A binder for this site on the DUF6968 domain-containing protein of Nocardia cyriacigeorgica had to meet three kinds of chemistry at once: a largely hydrophobic helix face, a strand offering backbone hydrogen bonds beside threonines and an arginine, and an N-terminal loop of alternating methionines and arginines. A series of nanobody mutants was ranked against this surface, each made from the best design so far and compared with it. Nothing was measured experimentally; all structures and outcomes were computational predictions.

The target sequence was: MRMREFLGSPIAVRELTKDGHPVTVEIAQPDELDGGGGYGCSIRITGLPGPARVTTIGGLDSVHALTLALVWADQVLTQEGCLWEGNPHLGFAPGSNQ

The starting nanobody was: QVQLVESGGGLVQPGGSLRLSCAASGFTFSNYYMNWVRQPPGKGLEWVSDISGNGKRTTYADSVEGRFTIIRDNDKKMVYLQMTSLKTEDTAVYYCARGAPDPGEFLIINDFDYEGQGTQVTVSS

Folding the sequences together gives this model.
């Protein structure tokens, strides 16, 4: 009930590396949450230790959920030590004033 | 390495109360959603509740809402499940499970990636 699957083809994909190994980040189309309590945007991360992980970030509408999912991915993957084309600045949410 | 150790299970009569504990180690505890899930006899895993990294957001399965309370103590790296008004249908092995990273009060709906060994709760007359 609370777990969501990554539905359909991704709307965006980014290839990263961690310790020289590929990490793939796929972003799903934001979709209305079951029960109508807002929107969710799923991110699938493949290539980190363990099985592929799908995380759904909630927001008030589709734009808000997408925006928060990108900020979430930037923070998590930066903490994992991922690089984007060799750069530790991953670029999911450039210019964040956090 | 990630470790989750559940405790506090036991035999209790219907209508009774029980508090489960989960001790976490091997990761930055406050950065993760934490979950309780359960496995009733002969059935698959059923999600029970989650709590955000800072503890400000909690959600519950419909079957337990109003009866169970999830609590976390980030200083002690503990998560608890306070269960009241227990029913025979609550009989299960209860697992603490680490959810998604929560670096800043995100609303997260996800799969969990680690479980402890579980603690048995039996609700029987």
């Amino acid at each position: 009930m609370r777990m969501r699957e990554f539905l359909g083809s991704p709307i965006a994909v980014r290839e990263l590396t961690k310790d020289g190994h590929p990490v793939t980040v796929e972003i799903a189309q934001p979709d209305e949450l079951d029960g109508g309590g807002g929107y969710g945007c799923s991110i699938r991360i493949t290539g980190l230790p363990g099985p592929a992980r799908v995380t759904t970030i909630g927001g008030l509408d589709s734009v808000h959920a997408l925006t928060l999912a990108l900020v979430w991915a930037d923070q998590v993957l930066t903490q994992e030590g991922c690089l984007w084309e060799g750069n530790p600045h991953l670029g999911f949410a450039p210019g964040s004033n956090q | 390495q990630v470790q989750l150790v559940e405790s506090g299970g036991g035999l209790v009569q219907p209508g009774g109360s029980l508090r489960l504990s989960c001790a976490a180690s091997g990761f930055t505890f406050s950065n993760y959603y934490m979950n309780w899930v359960r496995q009733p006899p002969g059935k698959g895993l059923e999600w029970v509740s989650d709590i955000s990294g800072n503890g400000k957001r909690t959600t519950y399965a419909d079957s337990v809402e109003g009866r169970f309370t999830i609590i976390r103590d980030n200083d002690k790296k503990m998560v608890y499940l306070q269960m009241t008004s227990l029913k025979t249908e609550d009989t299960a092995v209860y697992y603490c499970a680490r959810g998604a990273p929560d670096p800043g009060e995100f609303l997260i709906i996800n799969d969990f990636d680690y479980e402890g060994q579980g603690t048995q709760v039996t609700v029987s007359s």

Residues were numbered sequentially along each chain, without an antibody numbering scheme. In the starting model, the nanobody's long CDR3 loop made most of the interface, with Pro101, Pro103 and Phe106 on the helix and Leu107 to Ile109 along the strand.

The first mutant changed binder Asp113 to Glu. The aspartate had lain against target Arg53 and formed a salt bridge with it. By the score, the mutant was about level with the start, which was retained. Glutamate kept the salt bridge but not the close packing, and binder Ile109 lost contact with target Arg4. Preserving the charge seemed to matter more than the length of the side chain.

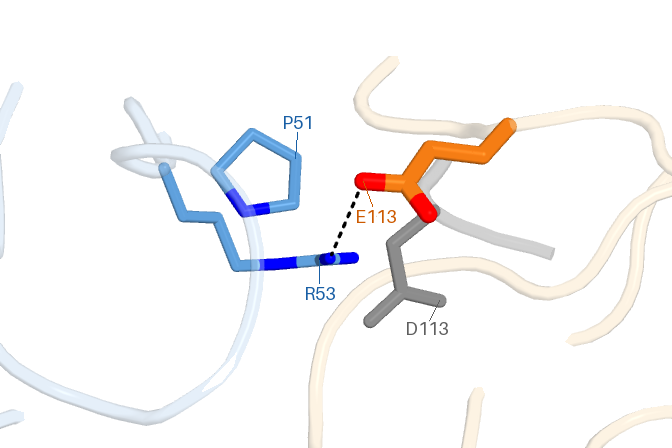
Binder Asp113 to Glu is shown with target Pro51 and Arg53, the old side chain in gray, the new one in orange and the target residues in blue. Each close-up shows one of several predicted models, with close polar atoms joined by dashes; the description keeps to bonds found in a majority of the models.

The next mutant combined two binder swaps, Glu105 to Asp and Phe112 to Tyr. Glu105 had made no lasting contact with the target, while Phe112 had rested on target Met3. The pair was superior by the score and was carried forward. Asp105 also lacked a lasting partner, and Tyr112 only grazed target Met1. Binder Ile109 gained contact with target Met3, while binder Asp113 lost its packing against target Arg53. These shifts did not clearly explain the gain, and neither swap could be credited alone.

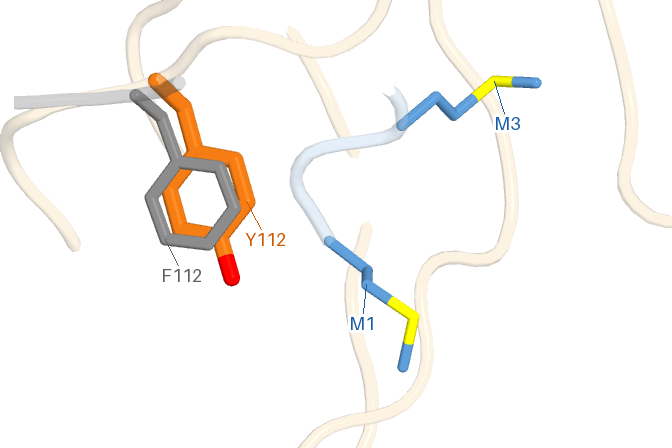
Binder Phe112 to Tyr is shown with target Met1 and Met3.

Binder Pro101 to Met replaced a residue that touched target Arg53 and Val76 and hydrogen-bonded through its backbone to target Trp72. This mutant was far inferior by the score. Methionine kept the hydrogen bond and the Val76 contact and reached target Leu48 in place of Arg53, while binder Ile109 left target Met3. Since much of the contact survived, the likelier cost was the loss of the proline ring, which restricts the backbone and may have held the loop in shape.

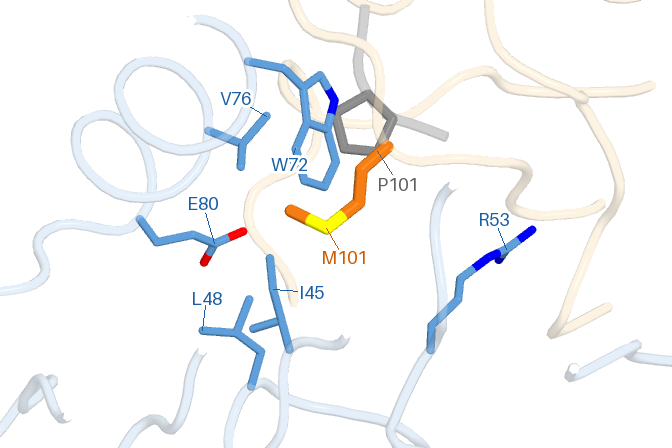
Binder Pro101 to Met is shown with target Ile45, Leu48, Arg53, Trp72, Val76 and Glu80.

In the binder's CDR2, Gly53 to Ala altered a position with no persistent target contact. The result was superior by the score and became the best design so far. Alanine found no partner either, and the only change at the interface was that binder Ile109 lost contact with target Met3. The contacts did not explain the improvement, although alanine may have steadied a loop that glycine left flexible.

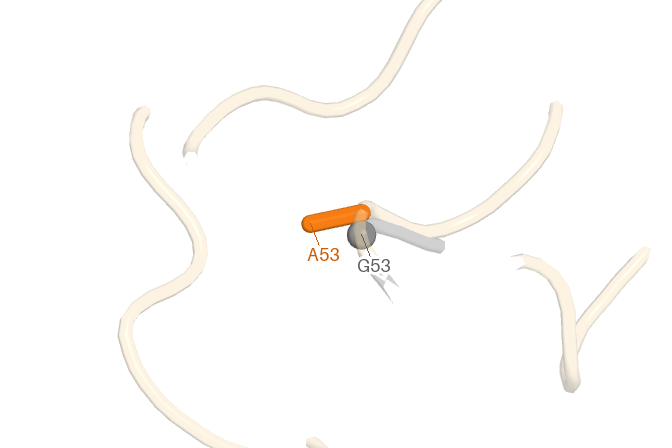
Binder Gly53 to Ala is shown, with no target residue near enough to be drawn.

Binder Ala100 to Trp was then paired with Tyr112 to Phe. Ala100 had brushed target Arg53 and Thr55, and Tyr112 now lay against target Arg2. By the score this mutant was far inferior. It could not be placed reliably on the target, so no new contacts could be assigned. Phenylalanine at 112 had been compatible with the starting complex, which suggested crowding by the large indole at 100, though the swaps were not separated.

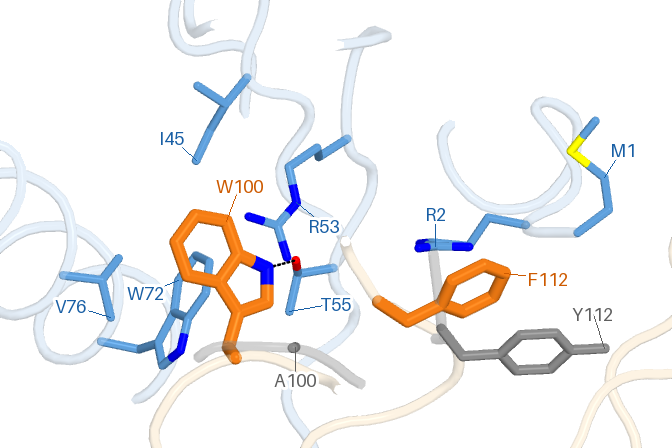
Binder Ala100 to Trp and Tyr112 to Phe are shown with target Met1, Arg2, Ile45, Arg53, Thr55, Trp72 and Val76.

Another double mutant carried binder Pro101 to Tyr and Phe106 to Tyr. On the target helix, the proline had contacted Val76 and hydrogen-bonded to Trp72, and the phenylalanine had nestled among Leu68, Val71, Trp72 and Gln75. The combination proved inferior by the score. Tyr101 kept the proline's contacts and added target Gln79. Tyr106 still touched Leu68 and Trp72 and formed hydrogen bonds to Gln75 and the Trp72 backbone, but it lost Val71, and binder Pro103 came away from Trp72 and Val76. The new polar bonds apparently did not repay the disturbed hydrophobic fit, for which either swap could have been responsible.

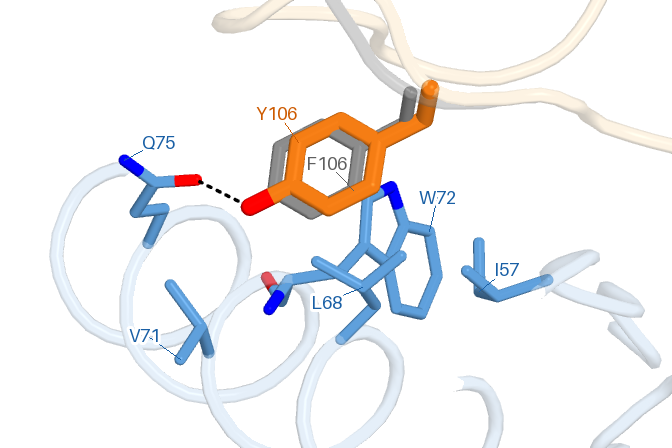
Binder Phe106 to Tyr is shown with target Ile57, Leu68, Val71, Trp72 and Gln75.

Binder Gly104 to Glu came together with Asp111 to Pro. The glycine had only skimmed target Gln75, whereas the aspartate by this stage formed a salt bridge with target Arg53 and both touched and hydrogen-bonded to target Thr55. The score placed this mutant as far inferior. Glu104 lay against Gln75 and hydrogen-bonded to it, but Pro111 contacted only target Met3. Losing the carboxylate's hold on the strand was a plausible cause, although removing a glycine or adding a proline could also have strained the loop.

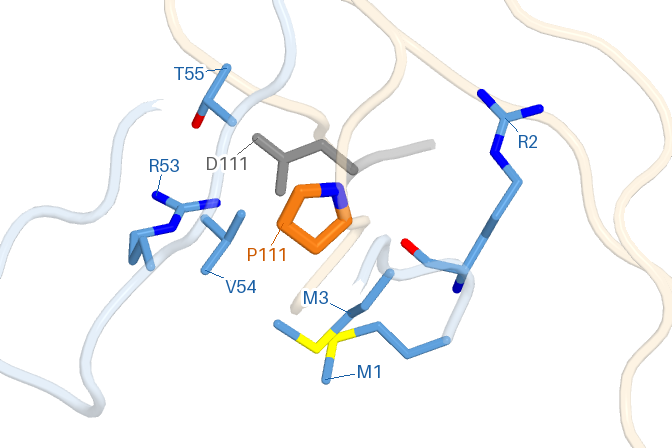
Binder Asp111 to Pro is shown with target Met1, Arg2, Met3, Arg53, Val54 and Thr55.

Binder Tyr112 to Glu put an acid where an aromatic ring had leaned on target Arg2. It was inferior by the score. The glutamate formed no salt bridge with the nearby arginines and made only glancing contact with target Met3. A broad ring probably suited this stretch of long side chains better than a charge left unpaired.

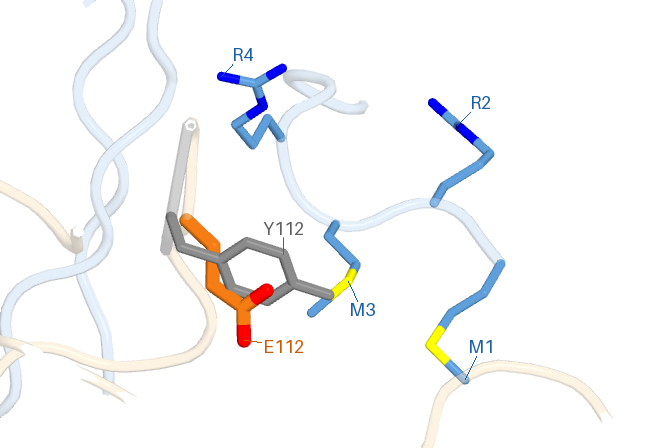
Binder Tyr112 to Glu is shown with target Met1, Arg2, Met3 and Arg4.

Binder Asn110 to Ile changed a residue that sat against target Arg2 and Met3. By the score, the mutant was inferior to the best design so far. Isoleucine made only faint contact with target Met1, Arg2 and Arg4. Although more hydrophobic, its branched side chain seemed to fit the N-terminal loop less closely than the flat amide had.

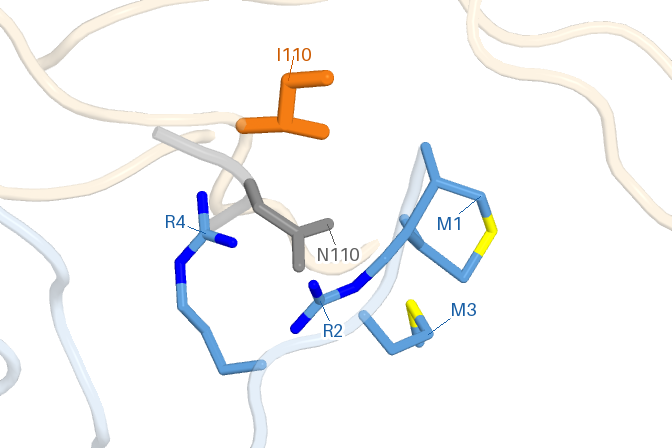
Binder Asn110 to Ile is shown with target Met1, Arg2, Met3 and Arg4.

Binder Pro103 to Val exchanged a ring seated on target Trp72, Gln75 and Val76 for a side chain of similar size. The outcome was far inferior by the score. Valine retained Gln75 and Val76 but lost Trp72, and the backbone hydrogen bond from binder Pro101 to that tryptophan also disappeared. The proline therefore probably served both as a surface for the indole and as a brace for the neighboring backbone.

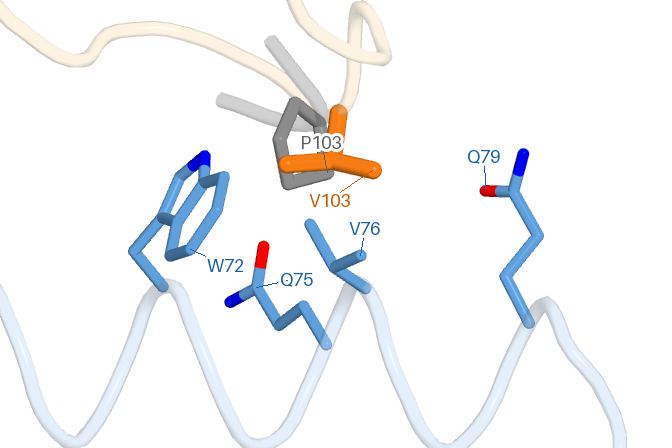
Binder Pro103 to Val is shown with target Trp72, Gln75, Val76 and Gln79.

Binder Asp113 to Tyr returned to the aspartate that lay against target Arg53 and paired with its charge. This mutant was far inferior by the score. Tyrosine contacted target Met1 instead, and binder Ala100 settled against target Thr55. Because glutamate had kept the salt bridge and been tolerated, the loss of that charge pair was the most likely explanation.

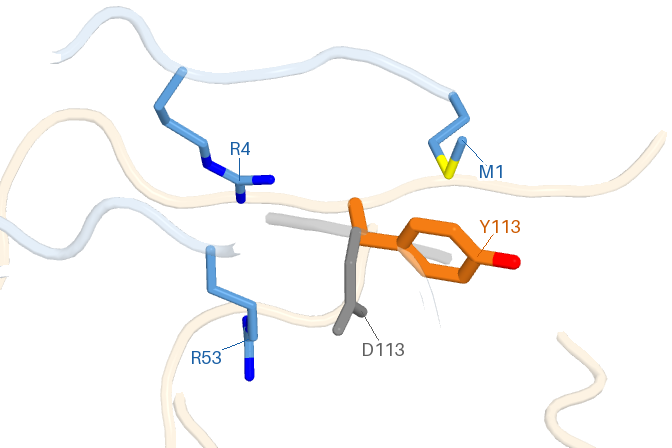
Binder Asp113 to Tyr is shown with target Met1, Arg4 and Arg53.

With binder Asn110 to Val, a small hydrophobic group replaced the amide beside target Arg2 and Met3. The swap was inferior by the score. Valine held on to Arg2 but not Met3. As with isoleucine, a side chain branched close to the backbone appeared unable to reproduce the fit of asparagine.

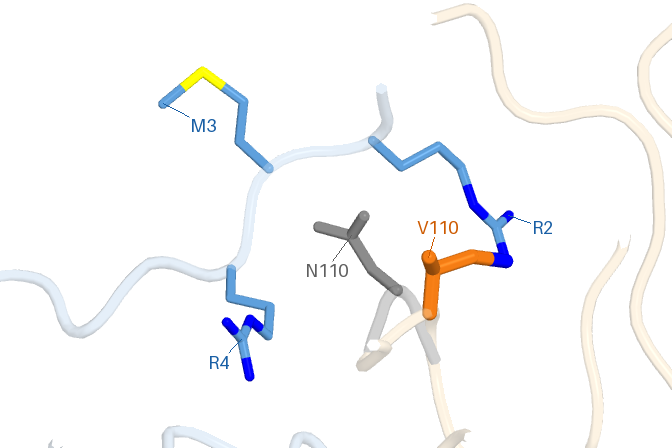
Binder Asn110 to Val is shown with target Arg2, Met3 and Arg4.

Binder Ala100 to Lys lengthened a side chain that had lightly touched target Arg53 and Thr55. By the score it was far inferior, and the model gave no dependable arrangement of the complex. A positive charge near Arg53 may have been repelled. However, the mutant carrying neutral tryptophan here had behaved similarly, so lack of room was the simpler inference covering both.

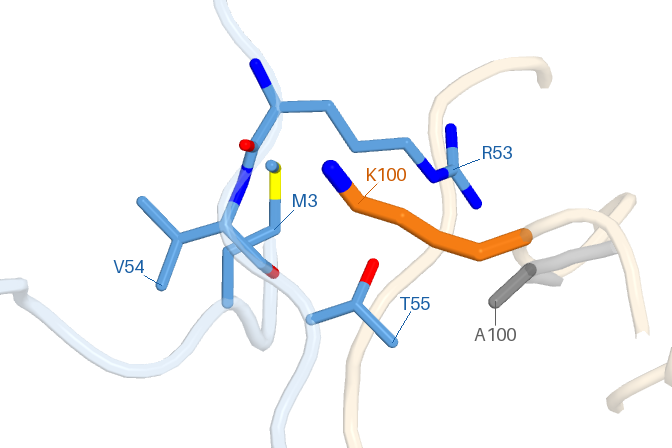
Binder Ala100 to Lys is shown laid onto the earlier design's pose, with target Met3, Arg53, Val54 and Thr55.

Binder Asn110 to Glu introduced a negative charge at the position contacting target Arg2 and Met3. The mutant came out inferior by the score. Glutamate merely grazed target Arg4 and formed no salt bridge. Acidic and hydrophobic replacements had all given up Met3, suggesting that asparagine's particular size and shape counted for more than charge or hydrophobicity.

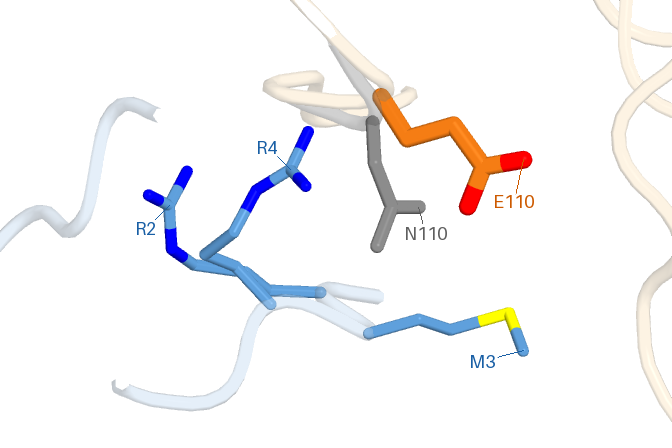
Binder Asn110 to Glu is shown with target Arg2, Met3 and Arg4.

Binder Leu107 to Tyr altered a residue that lay over target Gly58 and shared a main-chain hydrogen bond with it. The two designs were comparable by the score, and leucine was kept. Tyrosine preserved both interactions, and binder Ala100 gained contact with target Thr55. This position seemed to act mainly through its backbone, which would explain its tolerance of a different large side chain.

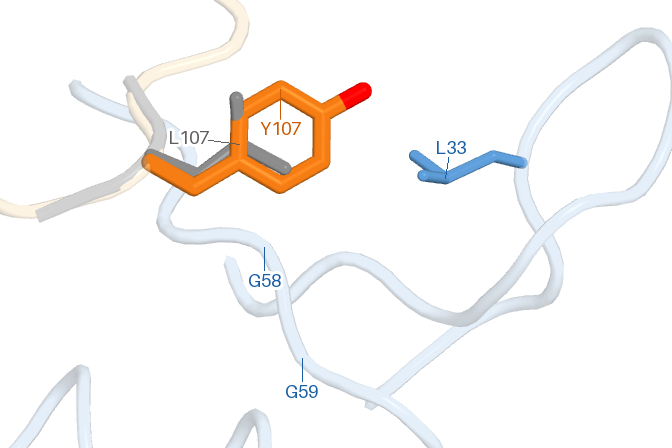
Binder Leu107 to Tyr is shown with target Leu33, Gly58 and Gly59.

Binder Asp111 to Glu added a methylene to the acid that formed a salt bridge with target Arg53 and touched and hydrogen-bonded to target Thr55. This mutant was superior by the score and was adopted. Glutamate kept those interactions and also packed against Arg53, while binder Tyr112 gained a main-chain hydrogen bond with target Arg2. The extra reach probably let the carboxylate hold its partners while the adjacent backbone settled against the N-terminal loop.

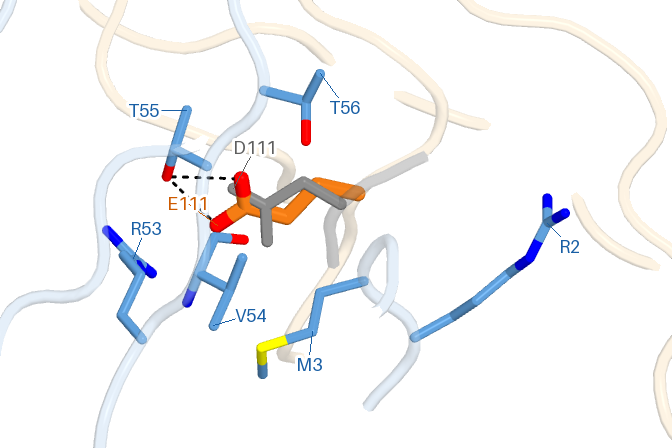
Binder Asp111 to Glu is shown with target Arg2, Met3, Arg53, Val54, Thr55 and Thr56.

That mutant was the best design overall. It carried Gly53 to Ala, Glu105 to Asp, Asp111 to Glu and Phe112 to Tyr, was far superior to the start by the score, and had a confidently predicted interface.

Its sequence was: QVQLVESGGGLVQPGGSLRLSCAASGFTFSNYYMNWVRQPPGKGLEWVSDISANGKRTTYADSVEGRFTIIRDNDKKMVYLQMTSLKTEDTAVYYCARGAPDPGDFLIINEYDYEGQGTQVTVSS

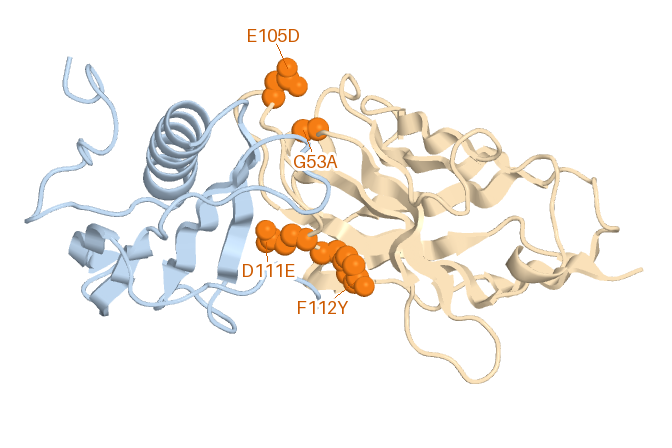
The whole final complex is shown with the target in pale blue, the binder in pale orange and the side chains that differ from the start as orange spheres.

Against the target helix, the predictions favored prolines at binder positions 101 and 103, fitted around target Trp72 and Val76, together with phenylalanine at 106, although that residue was never varied alone. Along the strand, they favored backbone pairing of binder residues 107 and 109 with target Gly58 and Thr56. Either leucine or tyrosine served at 107, and the unvaried binder Ile108 and Ile109 supplied hydrophobic contact. Target Arg53 was best met by acids at binder positions 111 and 113, with glutamate preferred at 111 and either acid accepted at 113. Beside the target's N-terminal loop, the preferred binder residues were Asn110 and Tyr112, and away from the interface alanine was favored over glycine at binder position 53. The predictions argued against a large side chain at binder position 100, replacing either proline, removing either acid that faced target Arg53, and adding acids at binder positions 110 or 112 merely because arginines lay nearby.